# Designing a minibinder against a bacterial deacetylase

How can a small helical protein cover a surface where oily side chains, charged groups and exposed backbone lie side by side? Burying the oily parts is favorable, but polar groups stripped of water need new partners. That is the problem at this site on N-alpha-acetyl-L-2,4-diaminobutyric acid deacetylase from Pseudomonadota.

The target sequence is: MTNRNKHDLFEIGGQTVAPGETSDIAIPISDLPAGMQANMEIRILHGKRAGPTIFVSAAIHGDEIIGTEVIRRVMKKLNPARMAGTVIFVPVVNMFGFINHSRYLPDRRDLNRSFPGTEKGSLASQLANVFSTEIIDRCSLGIDIHSAAQHRYNLPQIRIASGNRDLKELALEFGPPVVIEADLRPGSLRAIARDAGVDMLLMEAGEALRFDEFSVLTGVNGILRVLKKLEMIDTKRLGKRGAPPAQATRTVWLRSTRGGICRMISPSGSKVHKGDMVACISDIFGDGEEEILSPVDGIVIGHSNLPVVNQGDALLHIAEVRIFDTVEERLGQIEDAITSNQLLDEDEVI

The 87-residue binder starts as: MTLEEIKEKSEKYPNLKGFYEVMKMLLEWLYYQGSDDYDDETLRKASTSFFVNSYGLGENPEESPEFKEAIESGLKEDFFELMKKIL

This is the structural model for those sequences.
């Protein structure tokens, strides 16, 4: 029973999951009016073989729904009978925001400022506490999926805490267009996970209340690549080809210099050089055009979808990276990319 | 059509500034990640969604000058055919 490559029963929410099985579990959070129970709904994929326990969560902000679709597609691609380790899927953390099309909980609190929470505090505090005690405490890694706010778009990107080499390798393995190292906010999921020794990949992609296929594909492919890197699954199709993700430690928001109507020149995903005109603002008659210039070399990683702007409104988000005029992965360079993969093999301990 | 031919063609259309660079990055990103799911429907949806979102075309993107020009020029279909060939 303790010999061979066994995987023990997985215990969560007062229930057990046998190796190679999938289980849907409702973890109580709080009582609602009329005798209803608020639950955190999770799906456990408990692999046949021993390995790490990780979580994948979405909709901490209820209107940031990209990750819910990512999770739905990833779950269809996994078979716990062929897995090592355990994946806890939380497709909707903030169910109240989700059904109300809102970032917030009903009490107007931001869940991502409420961690680690308490058993007997606000609804946000109780939800954060259940996540902390039932999910975080069982895991070594989390992948949390967000989008931009309503009326904004984010180029798919991974954000990680600075100074963690192994986590950065996982972020690069995920393979988003951009990996950003950034400080953690107090009371956030990432901050409390780090304090508990749980590494976090934060995916940001797309716009709130919307799905888009590129953002979903980036998430699905990224999660599967991470699971393969952790040796939780084995798949033949996730080879490394082409240019690695761009990496940034600084980003800048460009703001409107006047009120008016904004025309975006450099769409999200664009490479820009310092001094490039990336947007322009004119008045309601189409006169008095003012140019918005990039202060850095970089990649546009997000933009506002609201063309009517006040002076000072945020317009574009640029990740500062070194731009190479010839940094393009022509398909004829596939052979060169294969040669460069030797650096990743040297970093792996086998 | 090659990436270079798409680049040269795109330069002829004022509403499609940045088209080549953005779509080439999309191709490179999808190629890097790889997937078993790159069927025609998925690739068409991915390229369309990325074009629409990158250009900020809003709720009725088909009515925008950028989308109309991408269709009328044939560039959107040209790039999709290249994606199918490469991915």
């Amino acid at each position: 029973m303790t010999n061979r490559n066994k995987h023990d029963l997985f215990e969560i929410g007062g229930q057990t999951v046998a190796p190679g099985e999938t289980s849907d579990i409702a973890i109580p959070i709080s009582d609602l009016p009329a005798g209803m129970q608020a639950n955190m709904e999770i799906r456990i994929l408990h692999g046949k073989r021993a390995g790490p326990t990780i979580f994948v969560s979405a909709a901490i902000h209820g209107d940031e729904i990209i990750g819910t679709e990512v999770i739905r597609r990833v779950m269809k691609k996994l078979n716990p009978a062929r897995m090592a380790g355990t994946v806890i899927f939380v497709p909707v953390v903030n169910m109240f925001g989700f059904i109300n099309h809102s970032r917030y909980l009903p009490d107007r609190r931001d869940l991502n400022r409420s961690f680690p929470g308490t058993e007997k505090g606000s609804l946000a505090s109780q939800l954060a506490n259940v996540f902390s005690t039932e999910i975080i405490d069982r895991c070594s890694l989390g992948i949390d999926i967000h989008s931009a706010a309503q009326h904004r778009y984010n180029l798919p990107q991974i954000r990680i805490a600075s100074g963690n080499r192994d986590l950065k390798e996982l972020a690069l393995e995920f393979g988003p267009p951009v990996v950003i190292e950034a400080d953690l906010r107090p009371g956030s999921l990432r901050a409390i996970a780090r304090d508990a020794g749980v590494d976090m990949l934060l995916m940001e992609a797309g716009e709130a209340l919307r799905f888009d296929e590129f953002s979903v594909l980036t998430g699905v492919n990224g999660i599967l690549r991470v699971l393969k890197k952790l040796e939780m699954i084995d798949t033949k199709r996730l080879g490394k080809r082409g240019a690695p993700p761009a990496q940034a430690t600084r980003t800048v928001w460009l703001r409107s210099t006047r009120g008016g109507i904004c025309r975006m020149i450099s769409p999200s995903g664009s490479k820009v050089h310092k001094g490039d005109m990336v947007a322009c603002i004119s008045d309601i008659f189409g006169d008095g055009e003012e140019e918005i210039l990039s202060p850095v070399d970089g990649i546009v990683i997000g933009h506002s979808n609201l063309p009517v702007v006040n002076q000072g409104d945020a317009l574009l988000h640029i990740a500062e990276v070194r731009i190479f005029d010839t940094v393009e992965e022509r398909l004829g360079q596939i052979e060169d990319a294969i040669t460069s993969n030797q650096l990743l093999d040297e970093d792996e301990v086998i | 059509m090659t990436l270079e031919e798409i680049k040269e063609k795109s330069e002829k259309y004022p509403n499609l500034k940045g088209f080549y660079e953005v779509m080439k990055m999309l191709l490179e990103w999808l190629y890097y990640q790889g997937s078993d799911d790159y069927d025609d429907e998925t690739l068409r949806k991915a390229s369309t969604s990325f074009f629409v979102n990158s250009y900020g075309l809003g709720e009725n993107p088909e009515e925008s000058p950028e989308f109309k020009e991408a269709i009328e020029s044939g560039l959107k279909e040209d790039f999709f055919e290249l994606m199918k060939k490469i991915l």

Nothing here is measured in a lab: both structures and outcomes are computed predictions. Each variant is made from, and compared with, the best design so far, called the working design. Edits are always in the binder.

1. Does G34A weaken predicted binding? Yes, it does. Binder Gly34, in the loop after helix 2, only grazes target Asn221, Arg237 and Leu238, and alanine makes similarly faint contacts. Next door, however, binder Gln33 loses contact with target Gly175 and its hydrogen bond to the Thr218 backbone. Glycine's flexibility may help position that neighbor. Gly34 stays.

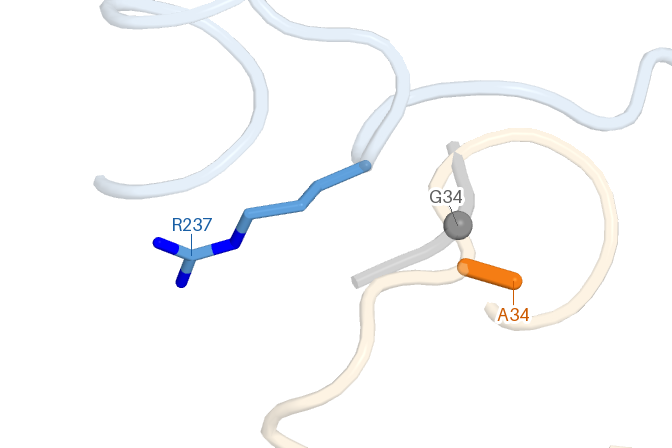
G34A near target Arg237, with the old residue in gray, the new side chain in orange and the target in blue. Each close-up shows one of several predicted models, with close polar atoms joined by dashes; the text goes by what most predictions agree on, which may be fewer bonds.

2. How is the L30I variant expected to bind compared with the working design? More tightly, by prediction. Binder Leu30 in helix 2 rests against target Phe214, whereas isoleucine has no steady target contact. Binder Lys17 and Val22 gain contacts with target Ile265 and Pro267, but they also do so in G34A, so the contacts do not readily explain the gain. L30I joins the working design.

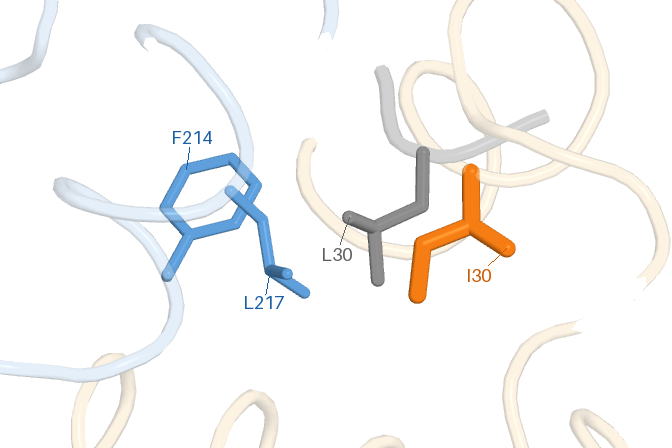
L30I with target Phe214 and Leu217.

3. Does A46I help, hurt or make no difference? It hurts predicted binding badly. Binder Ala46 in helix 3 sits against target Glu213 and Phe214. Isoleucine keeps Phe214 but trades Glu213 for Leu217, and binder Glu28 loses its salt bridge to target Arg330. A side chain that branches right beside the backbone may fit poorly here. Ala46 stays.

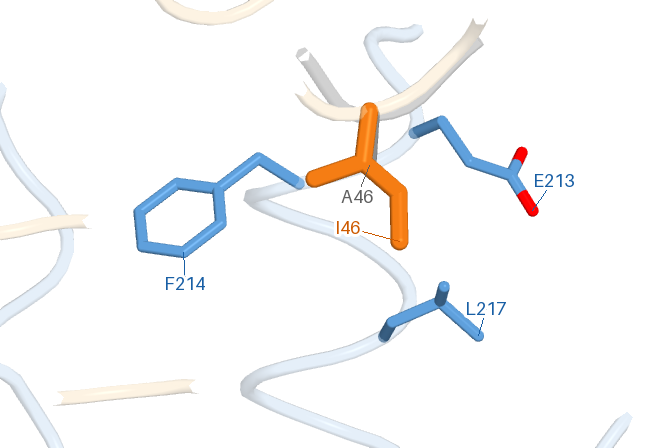
A46I with target Glu213, Phe214 and Leu217.

4. Does G56I leave predicted binding unchanged? No, it falls sharply. Gly56, in a binder loop, brushes target Met264, His303 and Asn305. With isoleucine, the binder cannot be placed reliably on the target. The loop may need glycine's small size or its unusual backbone angles. The edit is dropped.

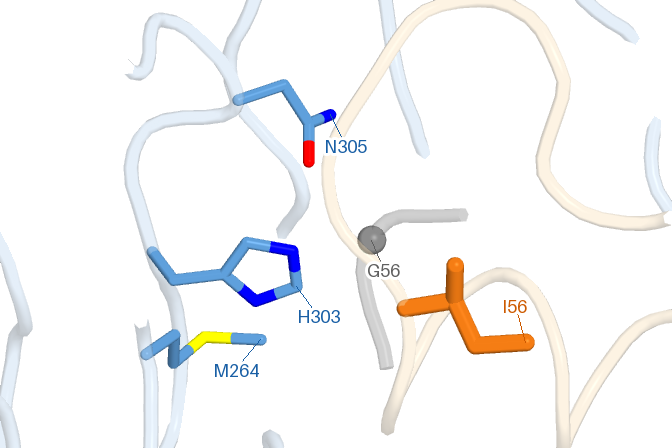
G56I laid onto the earlier design's pose, with target Met264, His303 and Asn305.

5. Is Y20M predicted to make the binder less effective? Yes, far less. Binder Tyr20 in helix 2 has only a glancing contact with target Leu331, yet methionine leaves the complex uncertain. That contact hardly explains the loss; perhaps the ring supports the binder's own fold. Tyr20 stays.

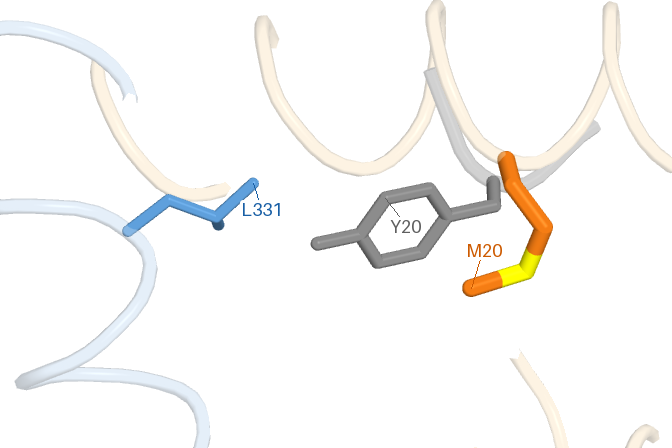
Y20M beside target Leu331.

6. How does the I86V variant compare with the working design? It is predicted to bind about as well. Either side chain, at the end of binder helix 5, touches target Ile338, so isoleucine's extra carbon seems dispensable. The working design keeps Ile86.

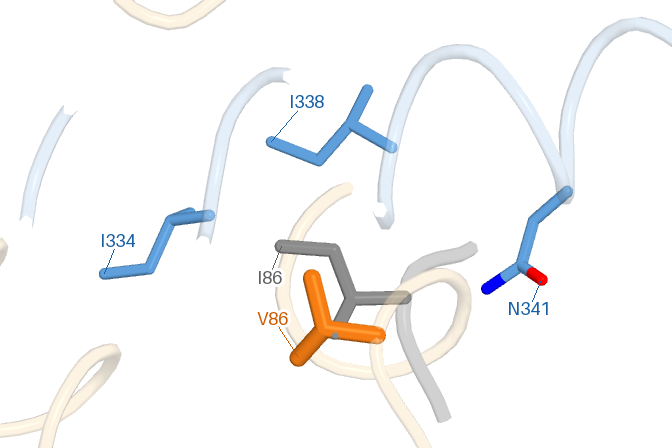
I86V with target Ile334, Ile338 and Asn341.

7. Is L26R helpful, harmful or neutral? It is very harmful to modelled binding. Binder Leu26 in helix 2 lies against target Phe214, and the arginine variant finds no dependable placement. Burying a charge in this oily contact is the likely cost. Leu26 stays.

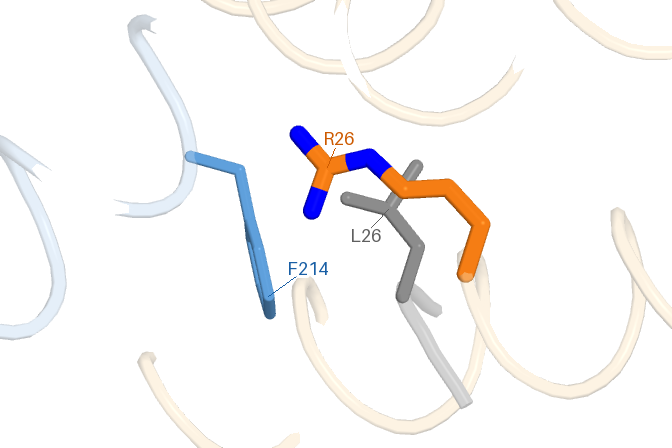
L26R beside target Phe214.

8. Is computed binding the same after S49F? No, it drops steeply. Binder Ser49 in helix 3 touches target Asp212 and hydrogen-bonds to the backbone of Glu213 and Phe214. Phenylalanine gives no convincing complex, probably because its ring needs much more room and cannot make those bonds. The edit is discarded.

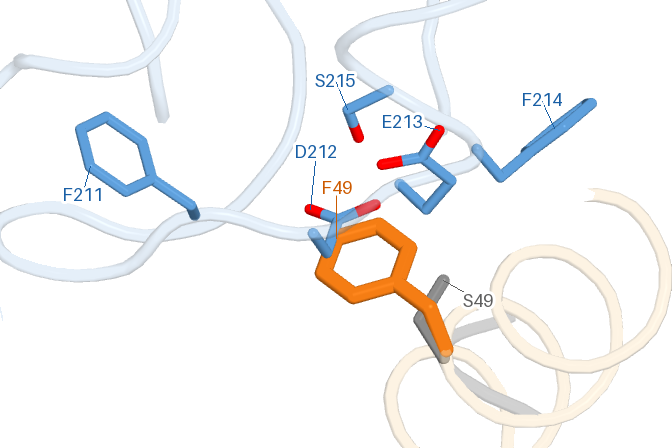
S49F laid onto the earlier design's pose, with target Phe211 through Ser215.

9. Does A46L weaken expected binding? No, it is about equal. Like alanine, leucine at this helix 3 position touches target Glu213 and Phe214, though some neighboring contacts lapse. Leucine is as large as isoleucine but branches farther out and suits helices better, suggesting that shape matters more than bulk in A46I. With no gain, Ala46 remains.

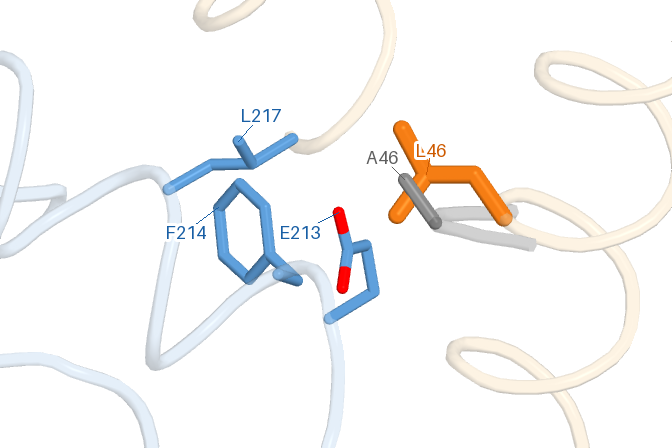
A46L with target Glu213, Phe214 and Leu217.

10. How does the N53T variant fare against the working design? Its predicted binding is much the same. In binder helix 3, threonine preserves asparagine's contacts with target Tyr153 and Asp212. The hydrogen bond from this position's backbone to target His303 disappears, apparently at little cost. Asn53 is retained.

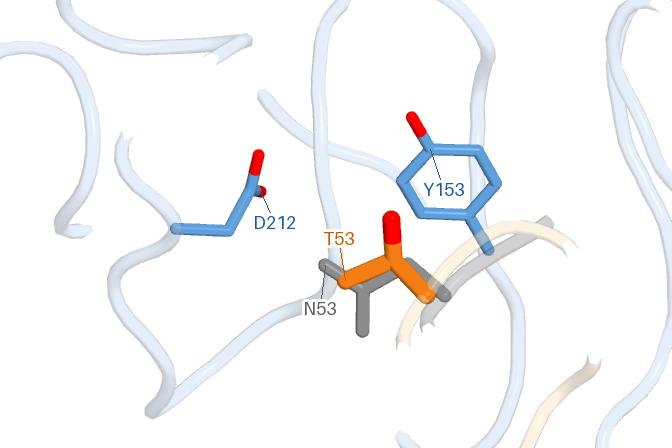
N53T with target Tyr153 and Asp212.

11. Does L82E help, hurt or do neither? It greatly hurts predicted binding. Binder Leu82 in helix 5 only skims target Ile338, but with glutamate no trustworthy arrangement emerges. A charge here may disturb the binder's own hydrophobic packing or sit badly beside that oily target residue. Leu82 stays.

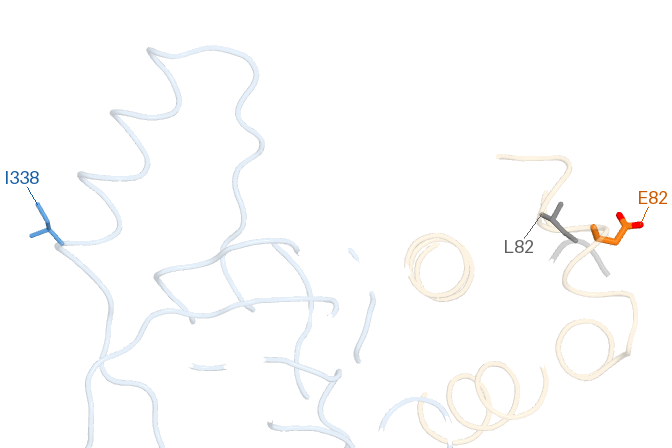
L82E beside target Ile338.

12. Does Y32N leave modelled binding as it is? No, it declines markedly. Binder Tyr32 in helix 2 lies against target Gly242, Arg330 and Ile334, and hydrogen-bonds to Gln333 and the Arg330 backbone. Asparagine instead bonds to the backbone of target Gly242 and Ala243. Those bonds seem a poor exchange for the ring's reach and broad surface. Tyr32 stays.

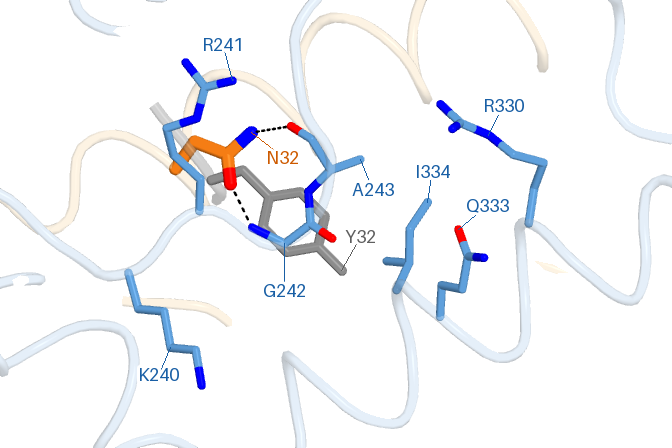
Y32N with target Lys240 through Ala243, Arg330, Gln333 and Ile334.

13. Is K24L expected to make the binder less effective? No, it is predicted to be more effective. Binder Lys24 in helix 2 touches target Leu331 but sits near another positive charge, target Lys271. Leucine keeps the oily contact and removes the likely repulsion, a plausible reason for the gain. Elsewhere, binder Leu3 picks up target Glu335 and Ile338, and binder Leu27 meets target Ile334. K24L joins L30I in the working design.

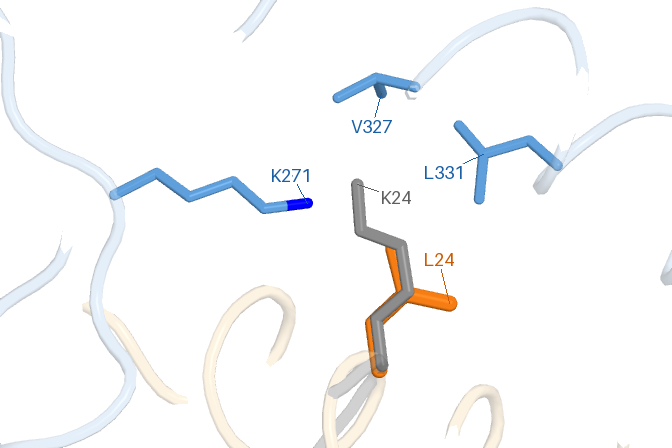
K24L with target Lys271, Val327 and Leu331.

14. How does the S49K variant compare with the working design? It is predicted to bind far more weakly. Lysine in helix 3 still touches target Asp212, but serine's hydrogen bonds to the target backbone at Glu213 and Phe214 are gone, and the binder shifts. Together with S49F, this suggests that a small hydrogen-bonding group matters more than a charge complementing the acidic neighbors. Ser49 stays.

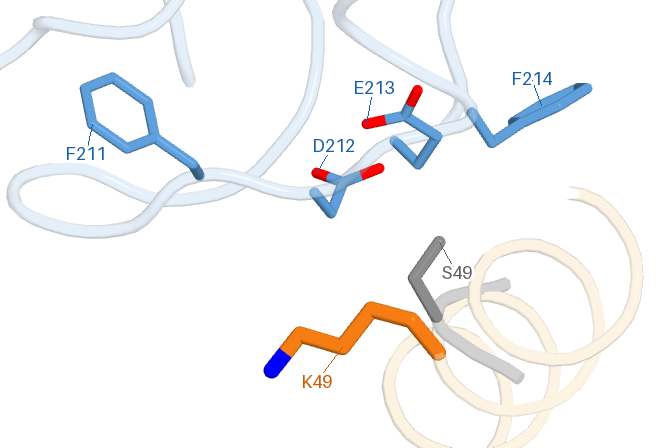
S49K with target Phe211 through Phe214.

15. Is Q33M a help, a hindrance or neutral? It is a severe hindrance to computed binding. Binder Gln33, ending helix 2, touches target Gly175 and hydrogen-bonds to the Ala243 backbone, while its own backbone bonds to target Asn221 and Arg225. Methionine only grazes the target. It is similar in length but lacks the amide, which probably anchors this helix end. Gln33 stays.

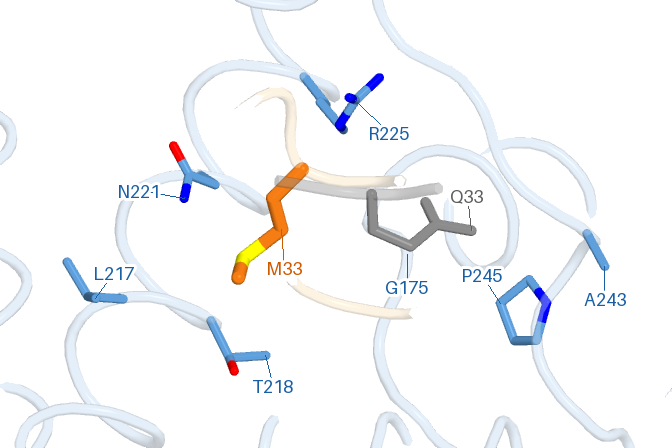
Q33M with target residues including Gly175, Asn221, Arg225 and Ala243.

16. Does S35T leave predicted binding unchanged? Yes, essentially. In the binder loop after helix 2, serine and threonine both lightly touch target Asn221, Arg237 and Leu238. The added methyl group appears to have room but little to do. Ser35 remains.

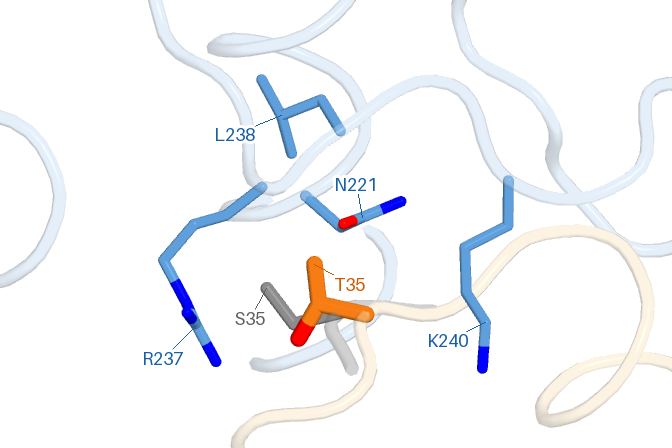
S35T with target Asn221, Arg237, Leu238 and Lys240.

17. Does S54R reduce modelled binding? Yes, greatly. Binder Ser54 in helix 3 hydrogen-bonds to the backbone of target Ser268 through both its side chain and its backbone. With arginine, the binder's position becomes uncertain, plausibly because such a close approach cannot accommodate a long, charged side chain. Ser54 stays.

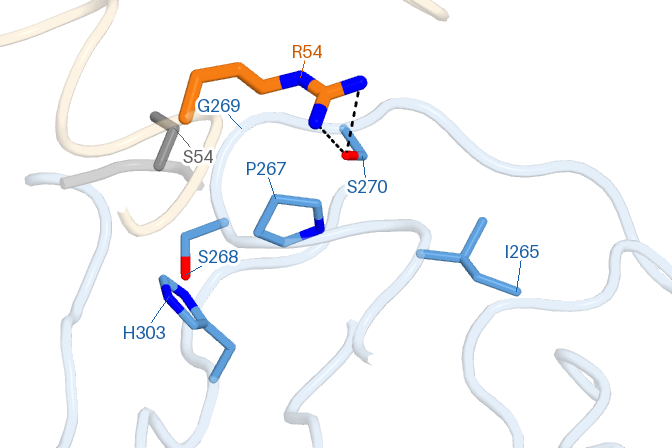
S54R with target Ile265, Pro267 through Ser270, and His303.

The best design overall carries L30I and K24L, and is predicted to bind far better than the starting one. Its sequence is: MTLEEIKEKSEKYPNLKGFYEVMLMLLEWIYYQGSDDYDDETLRKASTSFFVNSYGLGENPEESPEFKEAIESGLKEDFFELMKKIL

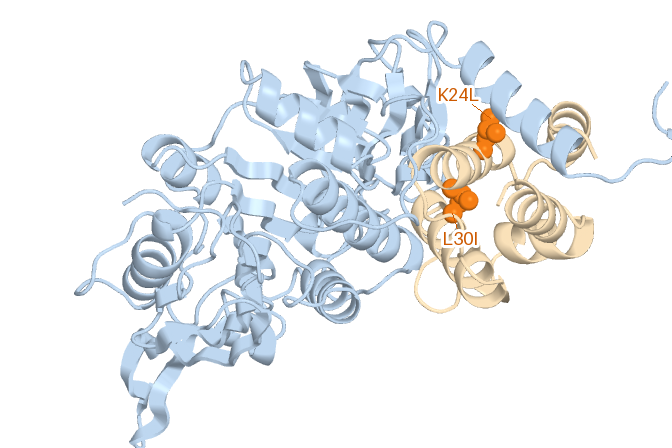
The final complex, with the target pale blue, the binder pale orange and the side chains changed by L30I and K24L as orange spheres.

What does this target want from a binder? The predictions favor an interface carried mainly by helices 2 and 3. Hydrophobic binder residues Leu26, Trp29 and Phe50 gather around target Phe214, while binder Leu24, Leu27 and the large aromatic Tyr32 meet the target helix bearing Leu331 and Ile334. Polar side chains fasten onto the target's backbone: small serines at binder positions 49 and 54, and a glutamine at 33.

The predictions also favor binder Ile30, Gly34, Gly56, Tyr20 and Leu82 over the alternatives tried, so sparse target contact does not make a position free to change. They argue against charge at binder positions 26 and 82, a positive residue near target Lys271, bulky replacements for the two anchoring serines, and isoleucine at binder position 46, where alanine or leucine is tolerated.